The target is an aspartyl-phosphate phosphatase Spo0E family protein from Paenibacillus.

Target sequence: MENLNAPKDIHNLNAPEDIHNQIQALLVDLEELRSQMEKLGSELGMLSEEVLEVSQRLDVKINEYILLTKQLKDIKNRLPK

Starting antibody Fv, numbered sequentially along each chain: VH: EVKLLESGPGLVQPSQTLSLTCTVSGFSLTSYGVSWVRQPPGKGLEWIAAIDRGGNTEYNSALKSRLSINRDTSKSQVFLKMNSLQTEDTAIYFCTREFIPGMLEYWGPGTMVTVSS VL: DIQMTQSPPSLSASLGDKVTITCQASQDIDGFLAWYQQKPGKAPRQLIRYTGLLMLGTPSRFSGSGSGRDFSFSISNVASEDIASYYCLQEDDLLTFGAGTKLEIK

Here is the predicted structure of the unmutated complex.
Amino acid sequence: MENLNAPKDIHNLNAPEDIHNQIQALLVDLEELRSQMEKLGSELGMLSEEVLEVSQRLDVKINEYILLTKQLKDIKNRLPK
Amino acid sequence: EVKLLESGPGLVQPSQTLSLTCTVSGFSLTSYGVSWVRQPPGKGLEWIAAIDRGGNTEYNSALKSRLSINRDTSKSQVFLKMNSLQTEDTAIYFCTREFIPGMLEYWGPGTMVTVSS
Amino acid sequence: DIQMTQSPPSLSASLGDKVTITCQASQDIDGFLAWYQQKPGKAPRQLIRYTGLLMLGTPSRFSGSGSGRDFSFSISNVASEDIASYYCLQEDDLLTFGAGTKLEIK
């Protein structure tokens, strides 16, 4: 069949290694956005439009992180040790 | 500016109940969680309890039967209650802002609690 | 309940040394392991999370590694400002600190 299916089966949405890579990427993004929000807040005020925009992006990323960590725990609980 | 400030009784007797308050400013309790961490004098850190931005609570399992964490988001306050105090509960008690589990970046100065007869 | 065994409880180093601290979890924690630094009289600061991810502002001479249950934290080129206690923190299920390692400079 297609190499697209065979080489990527271990990298689909539920593969533990892919979830770990996504978690690490999200943590990098979260740290950068949090730092940006705090810098903008000190420069422009915590109620500025710039801070609100970053805060909304942060909320999305936090929710993605929480979901991914739950997925990893669900996979871990099903795997034999 | 993010700030957290602990307040509590200082000196309490064994078997009494500890009540601590963490007053926060510079952020909303609906956006960030708060954890309590204690440190006996000259000893290590011990995580006690957390309440997340959604109001969900978690407790150190060794202490869970004696602990309660609550919040009042409109007053920017988090409350920790610990029953049946013993001398081993003597420690500095910190509240700290929790962005995601285990990310404890902003800390209060801590409040000393001495449990002694 | 996840328990953390941190070693050593204390160590002395000379300036410029490399030091290594270890933590062992009672079960696989999927890399959810952070390292905190607490300088005397100060609040703790997270240096590393998720095994080896340096937090912003953490000098590159700090590093973390490990997997499963076994984790290491290293300071290359130890400096006088590194006098502190260091704690691992598992973040997989609840939060558990290791007992800590006190670093002294001789």

All structures and binding changes here are computed rather than measured, and reflect how a structure prediction model rates each variant's interface.

Light-chain Y50, in CDR-L2, hydrogen-bonds to target H20 and lies against H20, I23, Q24 and L27. What does Y50->T do?

Result: The mutant ranks worse, and the starting design remains the parent sequence. Threonine reaches only target L27, which suggests that a small side chain cannot cover this largely nonpolar stretch of helix as a ring does.

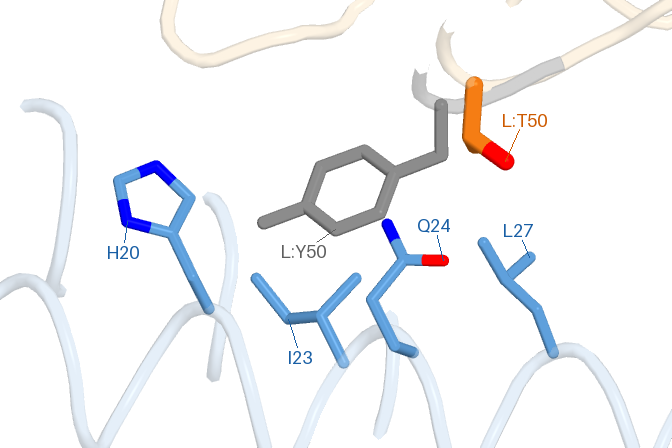
Light-chain Y50->T beside target H20, I23, Q24 and L27, with the old side chain gray, the new one orange and target residues blue. The close-ups each come from a single predicted structure, whose polar contacts are dashed; the description keeps to bonds found in a majority of the models.

Light-chain D30, in CDR-L1, touches target H20, L72 and K76 and forms a salt bridge with that lysine. How does D30->V fare?

Result: It ranks about the same and is not kept. Valine retains only the contact with target H20, so the salt bridge appears dispensable.

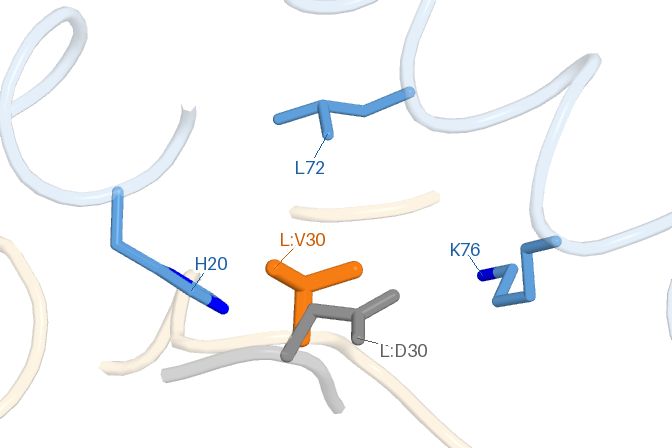
Light-chain D30->V with target H20, L72 and K76.

Light-chain E91, in CDR-L3, makes no consistent contact with the target. What follows from E91->D?

Result: The modelled interaction gets stronger, and this mutant becomes the parent sequence. Aspartate keeps the charge on a shorter side chain but also lacks a consistent partner, so the contacts do not explain the gain.

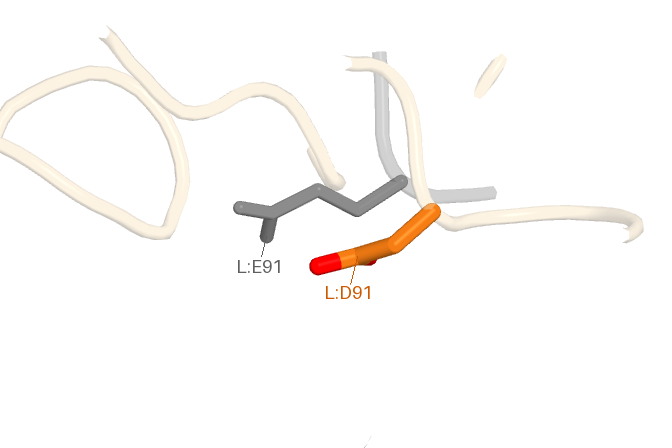
Light-chain E91->D, with no target residue near enough to draw.

Heavy-chain I100, in CDR-H3, rests on target L30, I62 and Y65. Light-chain D30 meets target H20, L72 and K76, and light-chain framework residue R49 touches target L27. What happens with heavy-chain I100->A / light-chain D30->W / light-chain R49->Y?

Result: The combination ranks worse and is dropped. Alanine keeps only target Y65, tryptophan keeps the aspartate's neighbours without the salt bridge, and tyrosine touches target L27 and E31. Lost hydrophobic packing at heavy-chain 100 is a plausible cause, though it is not tested alone.

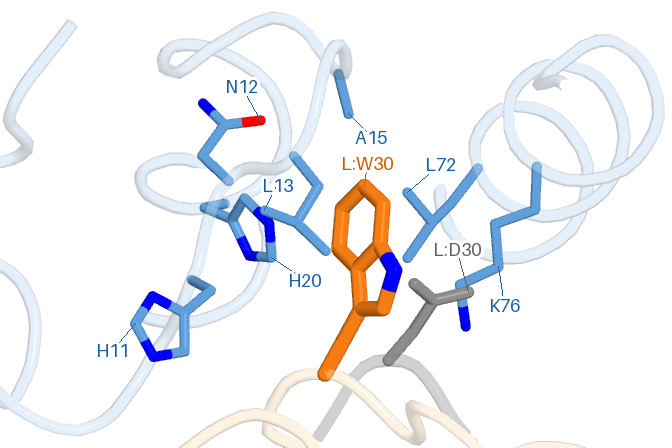
Light-chain D30->W among target residues including H11, H20, L72 and K76.

Heavy-chain Y106, in CDR-H3, hydrogen-bonds to target E38, while light-chain G31, in CDR-L1, has no regular partner. How does heavy-chain Y106->N / light-chain G31->R compare?

Result: It ranks better, and both mutations enter the parent sequence. Asparagine gives up the hydrogen bond, and arginine leans on target H20. Elsewhere, heavy-chain P101 gains target Y65 and I66, and heavy-chain Y32 replaces F99 against target I62. The added packing may outweigh the lost bond, but neither mutation can be credited separately.

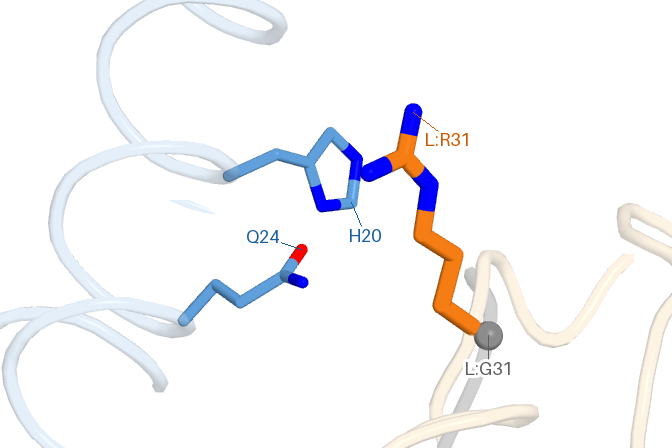
Light-chain G31->R with target H20 and Q24.

Light-chain R49 now touches target L27 and hydrogen-bonds to target Y65, and light-chain L53, in CDR-L2, covers target L27 and V28. What is the effect of light-chain R49->S / L53->V?

Result: The modelled interaction is essentially unchanged, and the parent sequence stands. Serine only grazes target L27, while valine meets Q24 and L27. Heavy-chain contacts are both gained and lost, perhaps balancing out.

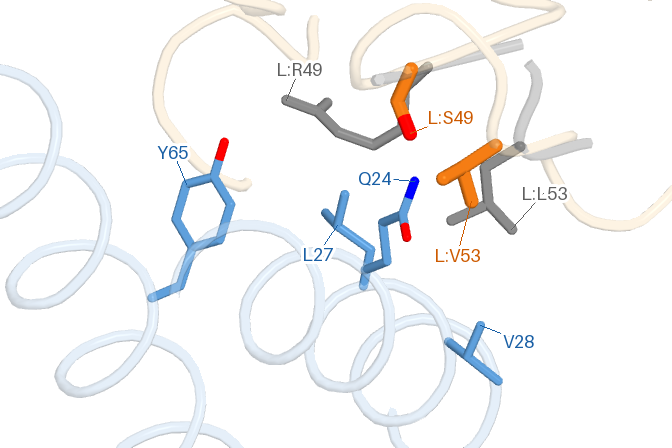
Light-chain R49->S / L53->V with target Q24, L27, V28 and Y65.

In the current parent sequence, light-chain D30 touches target H20 and pairs with the charge of target K76. What does D30->V do in this setting?

Result: Again the ranking hardly moves, and aspartate stays. Valine now lies against target H11, L72 and K76, so nonpolar contact may substitute for the charge pair.

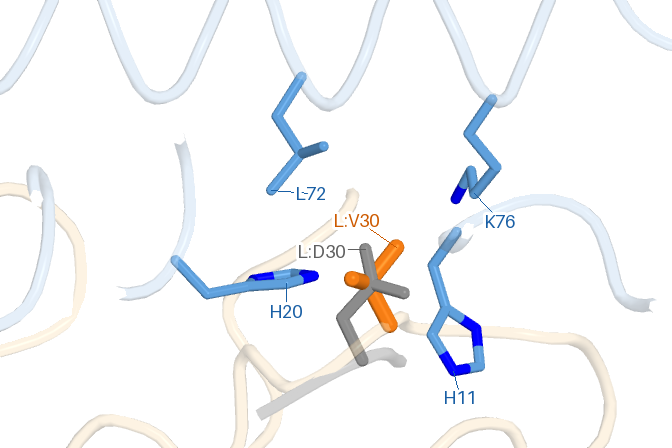
Light-chain D30->V with target H11, H20, L72 and K76.

Heavy-chain R53, in CDR-H2, forms a salt bridge with target D59, hydrogen-bonds to that residue's backbone and to target N63, and rests on target I62. How does R53->S rank?

Result: It comes out about level with the parent sequence and is not adopted. Serine holds none of those contacts, so the arginine's network seemingly contributes less than its appearance suggests. Polar bonds often do little more than repay the cost of shedding water.

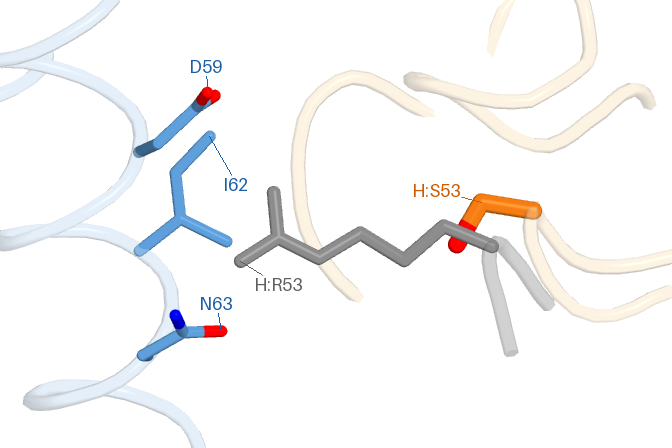
Heavy-chain R53->S with target D59, I62 and N63.

Heavy-chain R53 engages target D59, I62 and N63, light-chain R31 touches target H20, and light-chain D91 just brushes target Y65 and K73. What comes of heavy-chain R53->S / light-chain R31->G / light-chain D91->E?

Result: The modelled interaction gets weaker, so the parent sequence is retained. None of the new residues contacts the target consistently. Because the serine alone is neutral, the light-chain reversions are the likelier cause, in keeping with the earlier gain from E91->D.

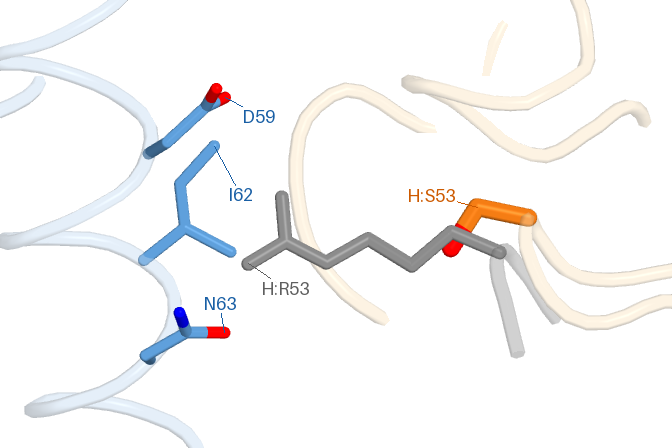
The heavy-chain R53->S site, showing target D59, I62 and N63.

Light-chain D30 contacts target H20 and K76, and light-chain D91 skims target Y65 and K73. What if both acids become aromatic, in D30->Y / D91->Y?

Result: There is no clear change in rank, and neither mutation is kept. Light-chain Y30 lies against target H20, L72 and K76 and hydrogen-bonds to the L72 backbone, while light-chain Y91 scarcely reaches target Y65. The earlier gain at position 91 therefore seems not to be a simple matter of small size.

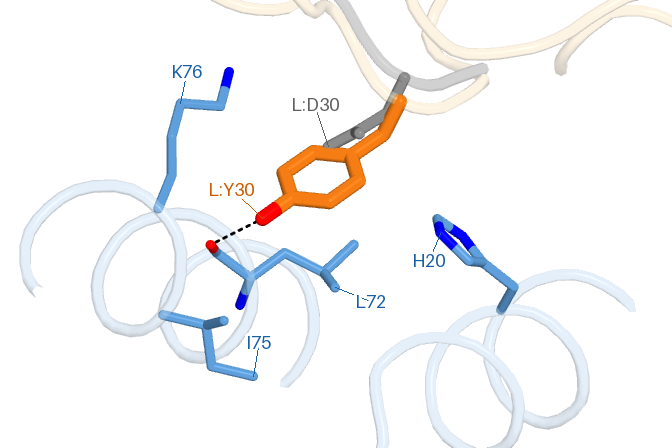
Light-chain D30->Y with target H20, L72, I75 and K76.

In CDR-H3, heavy-chain I100 covers target L30, I62 and Y65, and heavy-chain M103 touches target R34. Light-chain Y50 spans target H20, I23, Q24 and L27. How does heavy-chain I100->S / heavy-chain M103->R / light-chain Y50->A fare?

Result: This mutant ranks far worse and is discarded. The antibody is predicted to dock differently, with serine at target N63 and L67, arginine in a salt bridge with target D59, and alanine on target I66. Removing so much nonpolar surface probably undermines the original fit, although each mutation's share is unknown.

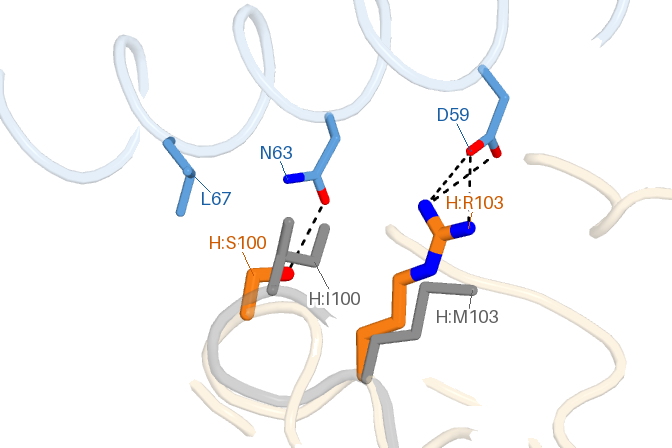
Heavy-chain I100->S / M103->R with target D59, N63 and L67, the old binder laid onto the new pose.

Light-chain F32, in CDR-L1, sits against target T69, L72 and K73. What does the larger ring of F32->W do?

Result: The modelled interaction holds about steady, and phenylalanine remains. Tryptophan keeps target T69 and K73, adds I23 and Y65, and loses L72. Either ring apparently suits this patch.

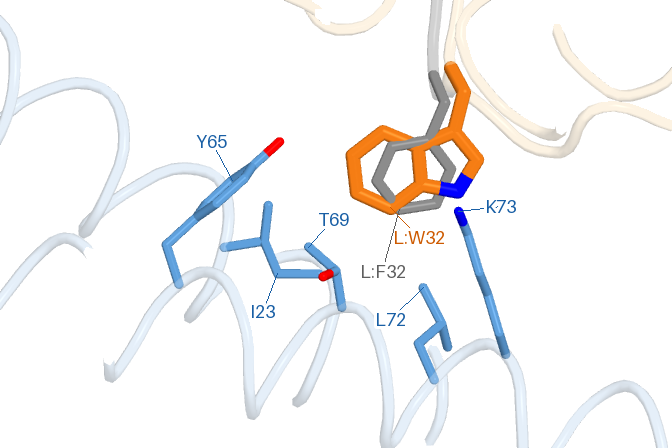
Light-chain F32->W with target I23, Y65, T69, L72 and K73.

Heavy-chain E105, in CDR-H3, forms a salt bridge with target R34. Light-chain Y50 hydrogen-bonds to target H20 and covers I23, Q24 and L27. Light-chain D92, in CDR-L3, bonds to the backbone of target K73 and pairs with target K76. What happens with heavy-chain E105->D / light-chain Y50->W / light-chain D92->N?

Result: The modelled interaction gets stronger, and all three join the parent sequence. Aspartate preserves the bridge to target R34, though it sits near the like-charged E38. Tryptophan lies across target H20, I23, Q24 and L27 without the hydrogen bond, and light-chain D30 now bonds to that histidine. Asparagine keeps the backbone bond but loses the salt bridge. The broader ring may help, but its effect is not isolated.

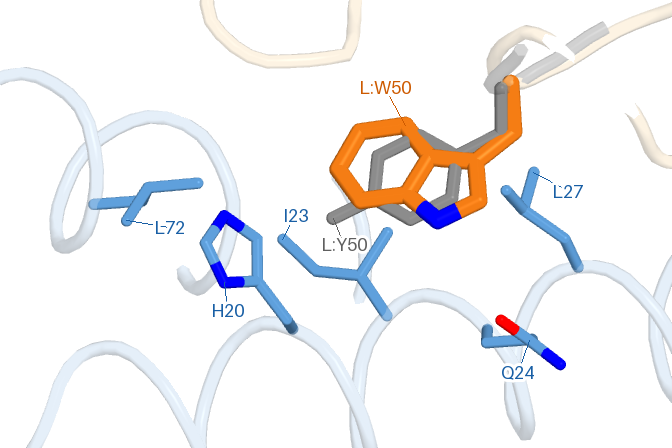
Light-chain Y50->W with target H20, I23, Q24, L27 and L72.

Heavy-chain F99, in CDR-H3, nestles among target L30, R34 and L58. Heavy-chain R53 engages target D59, I62 and N63, and heavy-chain D105 pairs with target R34. How does heavy-chain R53->L / F99->Y / D105->E compare?

Result: It ranks far worse and is rejected. No reliable docking is predicted, so new contacts cannot be read. Since serine is tolerated at 53 and earlier parent sequences carry E105, suspicion falls on F99->Y, whose hydroxyl may fit poorly among the target's leucines. Leucine at 53, or the combination, could also be responsible.

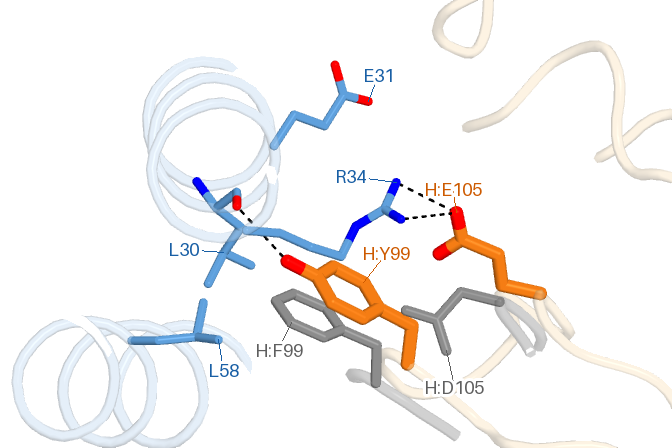
Heavy-chain F99->Y / D105->E with target L30, E31, R34 and L58.

Light-chain W50 covers target H20, I23, Q24 and L27. Light-chain L56, also in CDR-L2, touches target E31 and makes a backbone hydrogen bond with it. What is the effect of W50->F / L56->F?

Result: The rank is much the same, and the parent sequence stays. Light-chain F50 touches only target I23 and L27, while light-chain F56 keeps the bond and extends to target E32 and S35. A smaller ring may suffice at 50, or the two changes may offset each other.

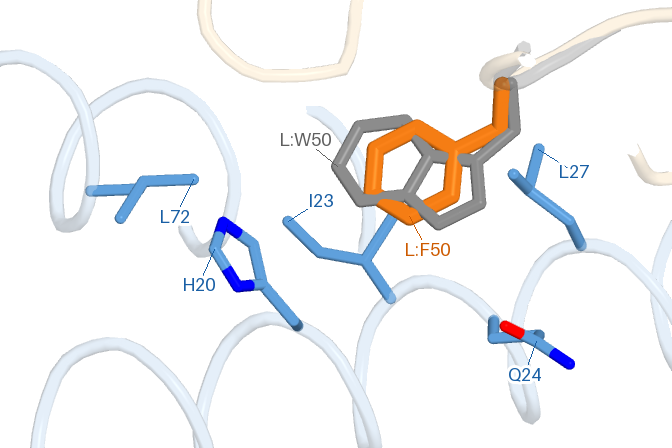
Light-chain W50->F with target H20, I23, Q24, L27 and L72.

Light-chain D30 has a hydrogen bond to target H20 and a salt bridge to target K76, and light-chain L56 meets target E31. What does D30->E / L56->Y do?

Result: Little changes in the modelled interaction, and the mutant is set aside. Glutamate still bonds to target H20 and touches L72 and K76, without the salt bridge. Tyrosine adds target S35 and keeps the bond to E31, presumably because a backbone bond needs no particular side chain.

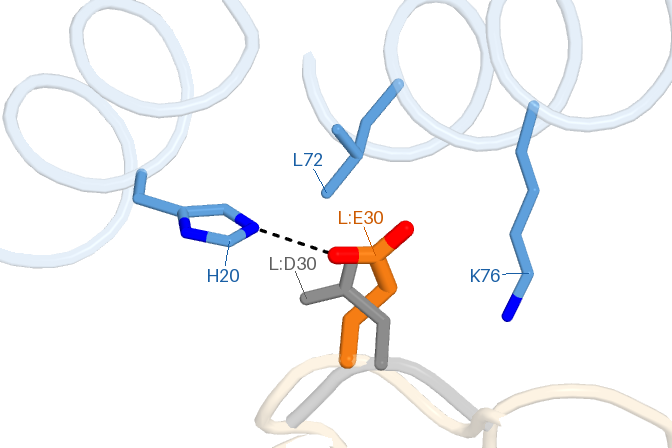
Light-chain D30->E with target H20, L72 and K76.

The best design overall carries heavy-chain E105->D / Y106->N and light-chain G31->R / Y50->W / E91->D / D92->N. It ranks far better than the start, and its interface is predicted with confidence.

Final sequence: VH: EVKLLESGPGLVQPSQTLSLTCTVSGFSLTSYGVSWVRQPPGKGLEWIAAIDRGGNTEYNSALKSRLSINRDTSKSQVFLKMNSLQTEDTAIYFCTREFIPGMLDNWGPGTMVTVSS VL: DIQMTQSPPSLSASLGDKVTITCQASQDIDRFLAWYQQKPGKAPRQLIRWTGLLMLGTPSRFSGSGSGRDFSFSISNVASEDIASYYCLQDNDLLTFGAGTKLEIK

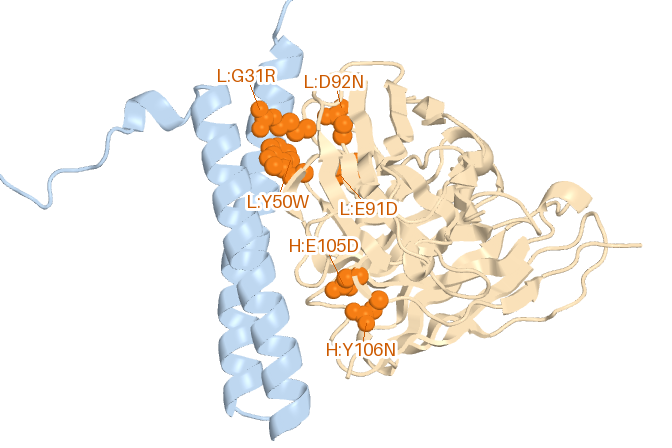
The final complex, with the target pale blue, the binder pale orange and side chains that differ from the start as orange spheres.

Against this target, the predictions favor a binder that covers the nonpolar faces of the helices. The clearest preference is for an aromatic ring at light-chain 50, over target I23 and L27. Heavy-chain F99 and I100 appear to need hydrophobic side chains for target L30, L58, I62 and Y65, though that evidence comes from combined mutations. Light-chain 32 accepts phenylalanine or tryptophan beside target T69 and K73.

Around this core, the favored design has an acid at heavy-chain 105 facing target R34, and light-chain R31 together with heavy-chain N106. Aspartate is preferred to glutamate at light-chain 91. Light-chain 30 and 56 tolerate varied side chains, and the salt bridges of light-chain D30 and heavy-chain R53 appear optional. The predictions argue against a small residue at light-chain 50 and, less certainly, against shrinking heavy-chain I100 or adding polarity at heavy-chain 99 and 100.